The surface that this binder covered was a patchwork of strands and loops on a Gfa-like protein from Sandaracinus amylolyticus, with greasy side chains lying among polar and charged ones. The binder, a helical miniprotein of 71 residues, rested against it with its second and third helices.

The target sequence was: MSASGSSSVHGRGRCLCGAVSYEVRAPMREISFCHCGMCRRVHSYAGAYTTAIADSIVLHDPSGALRWYRSSDEVQRGFCSTCGTMLFWQHDASKVRGVTAGSLEAPTGLRAGMHIHVADKGDWYEIPDDGLERRQGSFA

The starting binder was: QQHQEEYAEILEFMLEELKEYLEEYKDDDFLYEEAQQIYQYIQYLKNNGATEEEAEEAIELFIEFLELISQ

The predicted pose of the binder on its target:
Amino acid sequence: MSASGSSSVHGRGRCLCGAVSYEVRAPMREISFCHCGMCRRVHSYAGAYTTAIADSIVLHDPSGALRWYRSSDEVQRGFCSTCGTMLFWQHDASKVRGVTAGSLEAPTGLRAGMHIHVADKGDWYEIPDDGLERRQGSFA
Amino acid sequence: QQHQEEYAEILEFMLEELKEYLEEYKDDDFLYEEAQQIYQYIQYLKNNGATEEEAEEAIELFIEFLELISQ
């Protein structure tokens, strides 16, 4: 998907070292904080993600540093192999790609919207009283 | 000009269908996220004026979603 006729950059992001950068050319949703076990292991707290139509994400990776780790039968997670920054989440059958909030350059124009999978949160922290919706699973 | 009105009608139809799918699949993380992003994208296109190429891409995304839920 190319938004050539009316496309605009809705966000820009990069890994810590700058070897991988990207532009998002379609709207992104509010940030979710995912407290599932896999996100806790990958991100050391919660996974903070937005999403966009996958084809709207224009990648710049001249050194070929972006690598994909298959975290389940259907899901891959994209990261910079040079600096370790987690960037993307992708289900094989999906036309939608997750983008880590921390890799987006400010100003993002986004706000935090919810906590998901709170039933699986780590036992070493409490979710702050931030007024956000809390879901035991994802969107139920 | 007539084609723009036809695209606007098709986009609106897809938005109405996706509203129903969002409710139907609210307990399915994967399908809900897919439907929500397609809905958000189509709504953006409707609000900003879609090119023919963009409208056709939106239709393709919608059809692919229908194929996905038929599995």

Nothing here was measured: the structures were predicted, and every effect on binding was a computed judgment of the modelled interface. Each variant was compared with its parent, the best design up to that point.

The first variant changed glutamate 54 to arginine in the binder's third helix, where the glutamate had hydrogen-bonded to the target's Ser6. Predicted binding was about the same, and the parent stayed. The arginine found no steady partner, which suggested that the original bond mattered little.

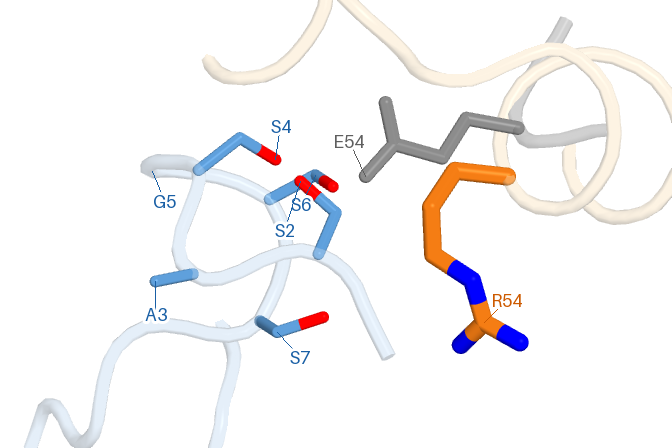
Glutamate 54 to arginine beside target residues Ser2 through Ser7, with the old side chain gray, the new one orange and the target blue, as in the other close-ups. These views use one predicted model apiece and draw its polar contacts as dashes; some don't hold up in repeat predictions, and the text doesn't count them.

Further along that helix came glutamate 64 to aspartate, at a residue that had formed a salt bridge with the target's Lys95. The variant was predicted to bind more tightly and became the parent. Asp64 packed against the lysine, while the binder's Asp29 gained a hydrogen bond to the backbone of target Ser138. The shorter acid may have fitted better, though the contacts did not settle why.

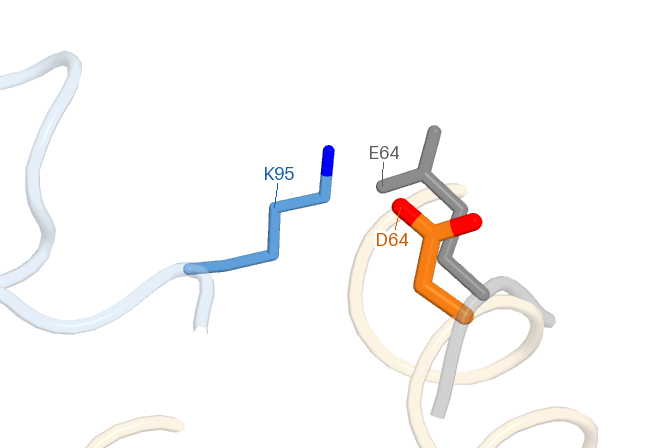
Glutamate 64 to aspartate, with the target's Lys95.

In the second helix, phenylalanine 30 to tyrosine added a hydroxyl to a ring nestled against the target's His91, Ala93 and Ser94. Predicted binding was far weaker, and the edit was dropped. The tyrosine hydrogen-bonded to the Ala93 backbone, but the binder lost its Asp64 packing and the bond from Asp29 to the Ser138 backbone. Accommodating the hydroxyl probably shifted the binder at a cost elsewhere.

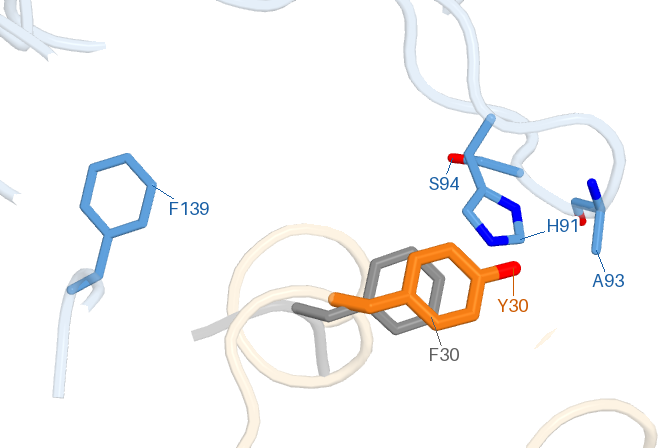
Phenylalanine 30 to tyrosine, with target His91, Ala93, Ser94 and Phe139.

A turn away, glutamate 33 to histidine replaced a residue that had salt-bridged to target Arg29, hydrogen-bonded to Thr51 and touched Phe139. This edit was expected to enhance affinity and was kept. The histidine lay against the target's Arg29 and Ile116 and hydrogen-bonded to Ser32. Around it, the binder gave up Asp29's contacts with target Ser138 but reached Trp89 with Phe30 and Arg135 with the Lys26 backbone. A ring seemed to suit this partly greasy spot better than an acid.

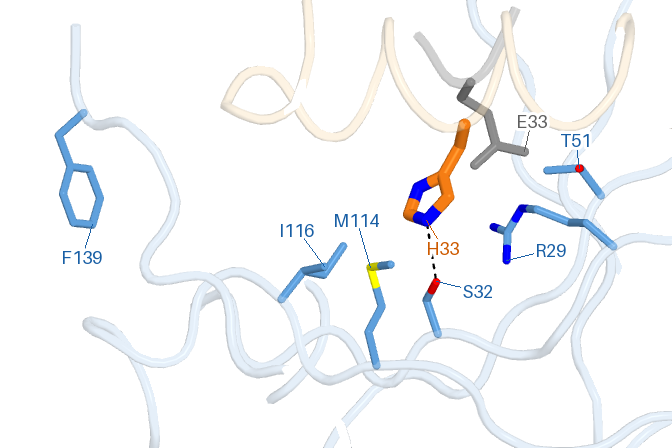
Glutamate 33 to histidine, with target Arg29, Ser32, Thr51, Met114, Ile116 and Phe139.

Glutamate 53 to tyrosine altered a third-helix position with no lasting target contact. Predicted affinity hardly moved, so the parent remained. The tyrosine found no partner either, and neighboring Glu54 lost its bond to the target's Ser6 backbone without apparent cost.

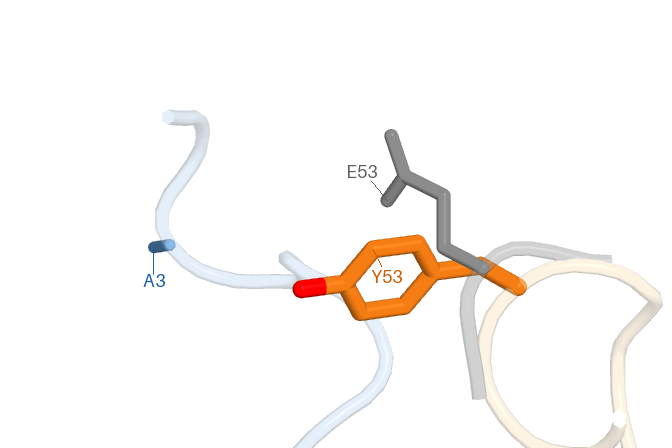
Glutamate 53 to tyrosine, with the target's Ala3.

Back in the second helix, tyrosine 41 to leucine replaced a ring resting on target Ala26 and Ile53. The variant was predicted to bind much more weakly and was set aside. It could not be placed on the target with confidence, so its contacts were unknown. Leucine presumably lacked the reach and flat face to cover that hydrophobic patch.

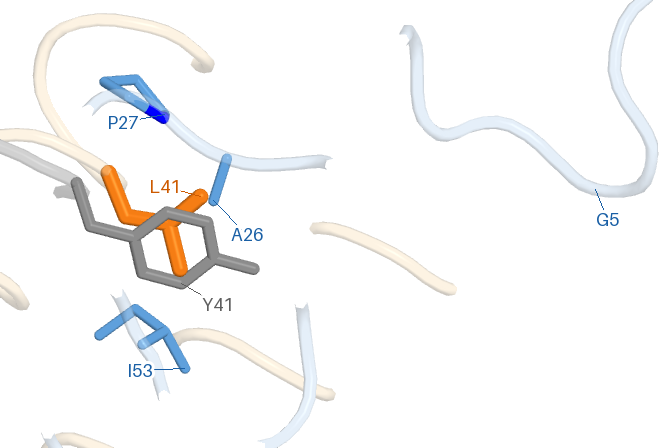
Tyrosine 41 to leucine, with target Gly5, Ala26, Pro27 and Ile53.

Near the start of that helix, aspartate 29 to tyrosine removed an acid that had touched target Ile116 and salt-bridged to Arg135. No real change in affinity was predicted, and the aspartate stayed. The tyrosine spread over the target's Ile116, His117 and Arg135 and hydrogen-bonded to the Gln136 backbone, perhaps just repaying the lost salt bridge.

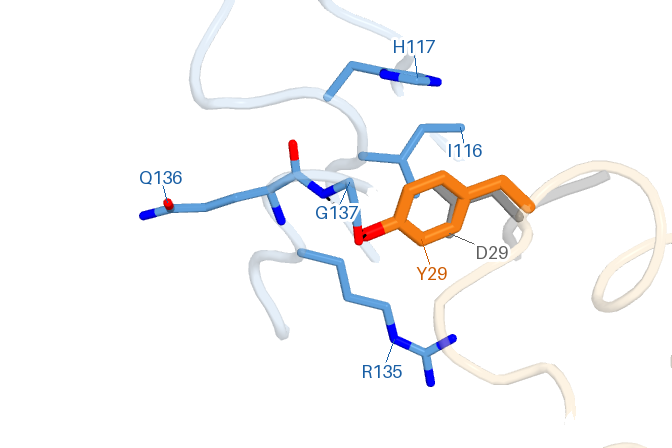
Aspartate 29 to tyrosine, with target Ile116, His117, Arg135, Gln136 and Gly137.

Glutamate 54 to arginine then came up again, in a parent whose glutamate bonded to the backbone of target Ser6. Once more predicted binding held level, and the edit was not kept. This time the arginine hydrogen-bonded to the target's Ser7, apparently an even trade.

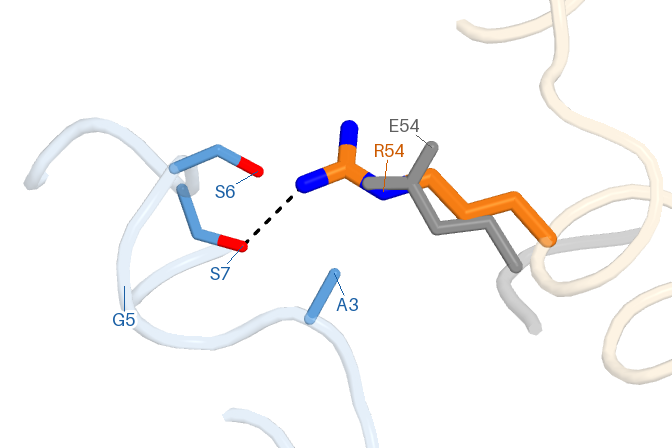
Glutamate 54 to arginine, with target Ala3, Gly5, Ser6 and Ser7.

Glutamate 34 to aspartate shortened a second-helix residue that had hydrogen-bonded to target Ser94 and leaned on Val96. Predicted binding was stronger, making this the new parent. Aspartate preserved both contacts, while the binder's Phe30 regained a contact with target Ser94 and its Tyr32 bonded to Arg135. Making the same bond with a shorter, less flexible side chain may have let the helix sit more snugly.

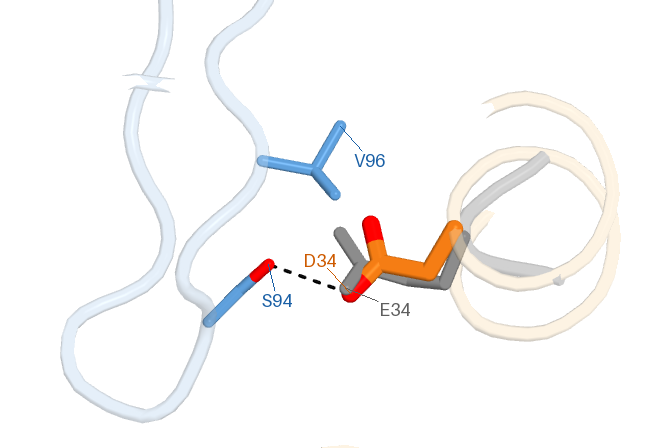
Glutamate 34 to aspartate, with target Ser94 and Val96.

Next was glutamine 37 to phenylalanine, in the middle of the second helix. The glutamine had packed against target Thr51, Ala52 and Val96, hydrogen-bonding to Thr51 and the backbones of Pro27 and Arg29. The edit was expected to reduce affinity sharply and was discarded. The ring extended its packing to the target's Arg29 and Ile53 but made none of those bonds, and the binder's Asp34 and Ile38 came away from Val96. It was probably too bulky, and left polar groups unsatisfied.

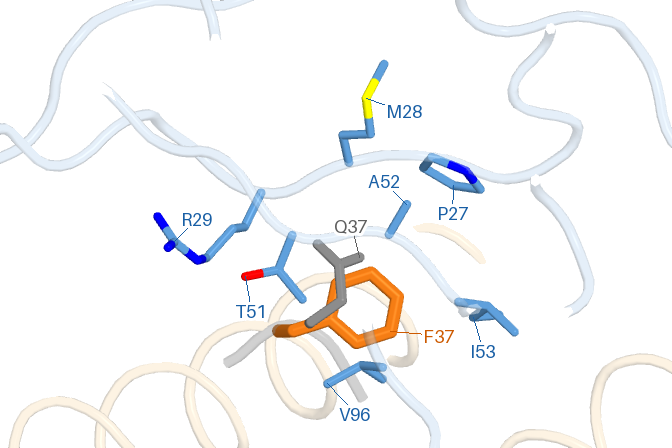
Glutamine 37 to phenylalanine, with target Pro27, Met28, Arg29, Thr51, Ala52, Ile53 and Val96.

Next door, glutamine 36 to tryptophan enlarged a residue that had lain against target Arg29. This variant was predicted to bind more weakly, and the parent stood. Tryptophan also reached the target's Glu30 and Met114, but the binder's Gln40 lost its packing on Pro27 and its bond to the Arg29 backbone. The large ring may have displaced more useful contacts than it added.

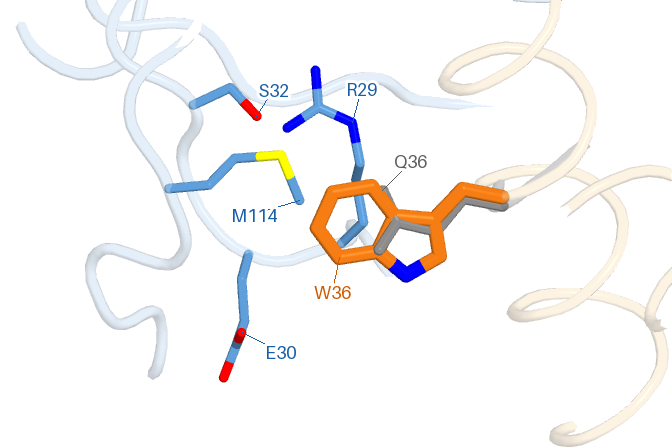
Glutamine 36 to tryptophan, with target Arg29, Glu30, Ser32 and Met114.

Glutamine 43 to lysine changed a second-helix residue with no steady hold on the target. Predicted binding was essentially unchanged, and the glutamine remained. Lysine made no lasting contact either. The binder's Gln40 lost its bonds to the target's Met28 and Arg29 backbones, hinting that these were dispensable.

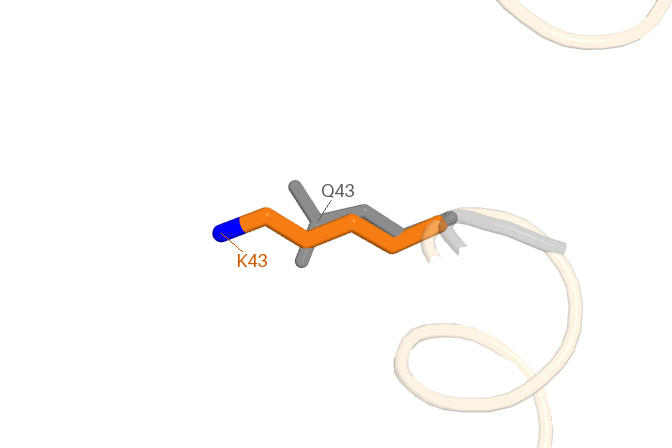
Glutamine 43 to lysine, with no target residue near enough to draw.

Glutamine 37 to arginine returned to the residue lodged against target Thr51, Ala52 and Val96 and bonded to Thr51 and the nearby backbone. Predicted binding became far weaker, and the edit was rejected. No reliable bound arrangement emerged. A long, positive side chain was plausibly hard to bury in that close-packed site.

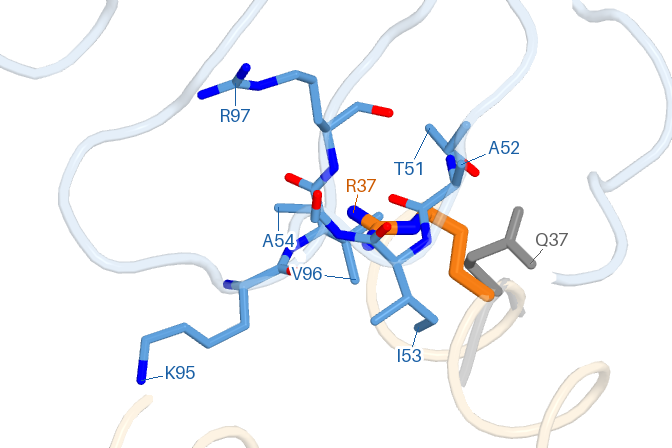
Glutamine 37 to arginine, laid onto the earlier design's pose, with target Thr51, Ala52, Ile53, Ala54, Lys95, Val96 and Arg97.

Histidine 33 to phenylalanine swapped out the ring that touched target Arg29 and Ile116 and bonded to Ser32. The two designs were predicted to bind about equally, so histidine stayed. Phenylalanine packed against all those residues and Met114 as well, without the hydrogen bond. This suggested that ring packing mattered more here than that particular bond.

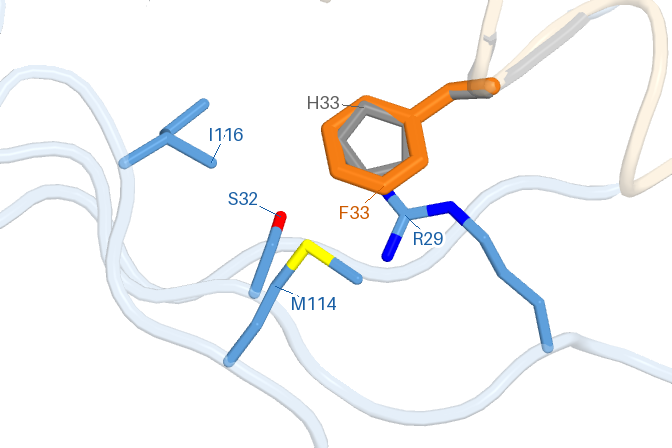
Histidine 33 to phenylalanine, with target Arg29, Ser32, Met114 and Ile116.

Another variant combined glutamine 37 to threonine with glutamine 40 to isoleucine. The binder's Gln37 had sat in the site around target Thr51, while Gln40, a turn along, had packed on Pro27 and Arg29 and bonded to the Met28 and Arg29 backbones. Together the edits were expected to enhance affinity, and both were carried forward. Thr37 retained the bond to target Thr51 and the packing on Thr51, Ala52 and Val96, while Ile40 covered Pro27, Met28 and Arg29. The bonds to that loop's backbone disappeared, as did the one from binder Tyr32 to target Arg135. Compact, branched side chains may have fitted more closely, but neither edit could be credited alone.

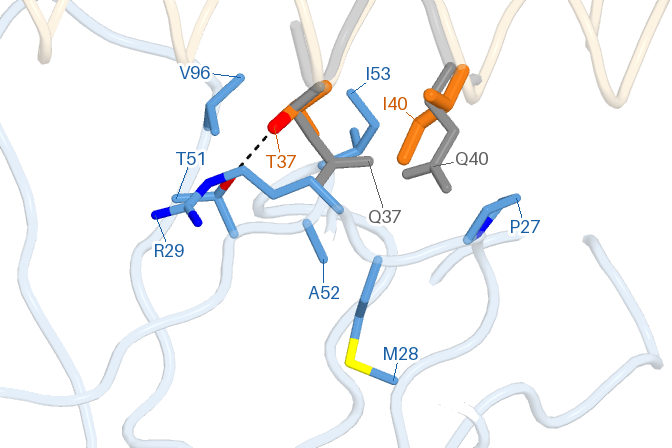
Glutamine 37 to threonine and glutamine 40 to isoleucine, with target Pro27, Met28, Arg29, Thr51, Ala52, Ile53 and Val96.

Aspartate 29 to asparagine neutralized a residue that now touched only the target's Ile116. Affinity was expected to stay much the same, and the parent was retained. Asparagine kept that contact and added hydrogen bonds to target His117 and the Gln136 backbone. At this edge of the interface, such bonds may simply have replaced bonds to water.

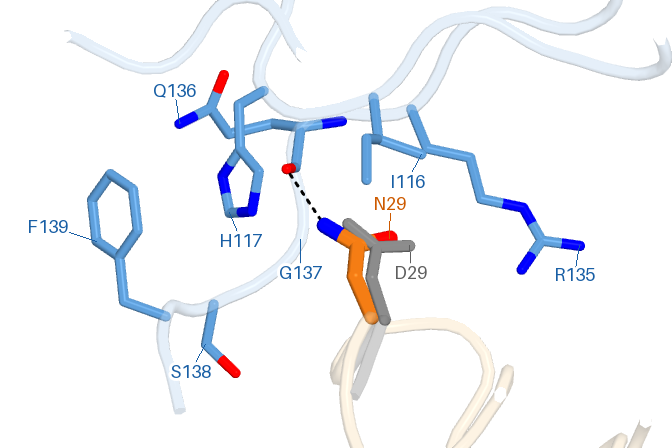
Aspartate 29 to asparagine, with target Ile116, His117 and Arg135 through Phe139.

The best design overall therefore carried His33, Asp34, Thr37, Ile40 and Asp64. It had a confidently modelled interface and was predicted to bind far more tightly than the starting binder.

Its sequence was: QQHQEEYAEILEFMLEELKEYLEEYKDDDFLYHDAQTIYIYIQYLKNNGATEEEAEEAIELFIDFLELISQ

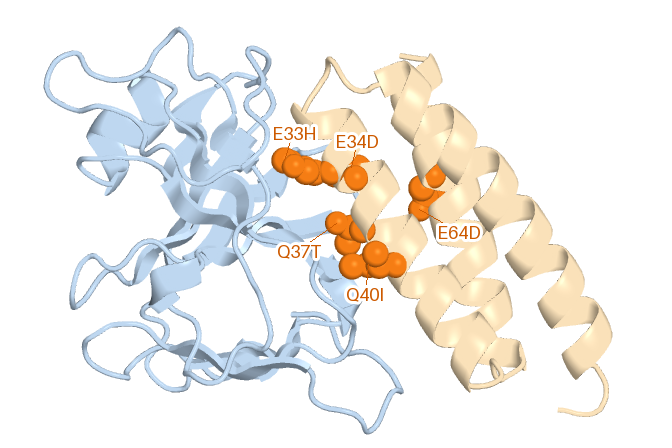
The final complex, with the target pale blue, the binder pale orange and the side chains that differ from the start as orange spheres.

What the predictions favored on this target was a closely fitted second helix with aromatic anchors: binder Phe30 against target Trp89, His91, Ser94 and Phe139, and Tyr41 over Ala26 and Ile53. Between them, they favored a ring at binder position 33, histidine or phenylalanine, against target Arg29 and Ile116. They also favored, as a pair, a small hydrogen-bonding threonine at 37 facing target Thr51 and a hydrophobic isoleucine at 40 over Pro27 through Arg29. Aspartate was preferred to glutamate both at binder position 34, beside target Ser94, and at 64, which in the final model salt-bridged to Lys95.

Binder positions 29, 43, 53 and 54 were indifferent to the edits tried. The predictions argued against a hydroxyl on the ring at 30, leucine at 41, tryptophan at 36, and a bulky ring or long positive side chain at 37. Throughout, extra contacts appeared to help predicted binding only when they left the rest of the helix well seated.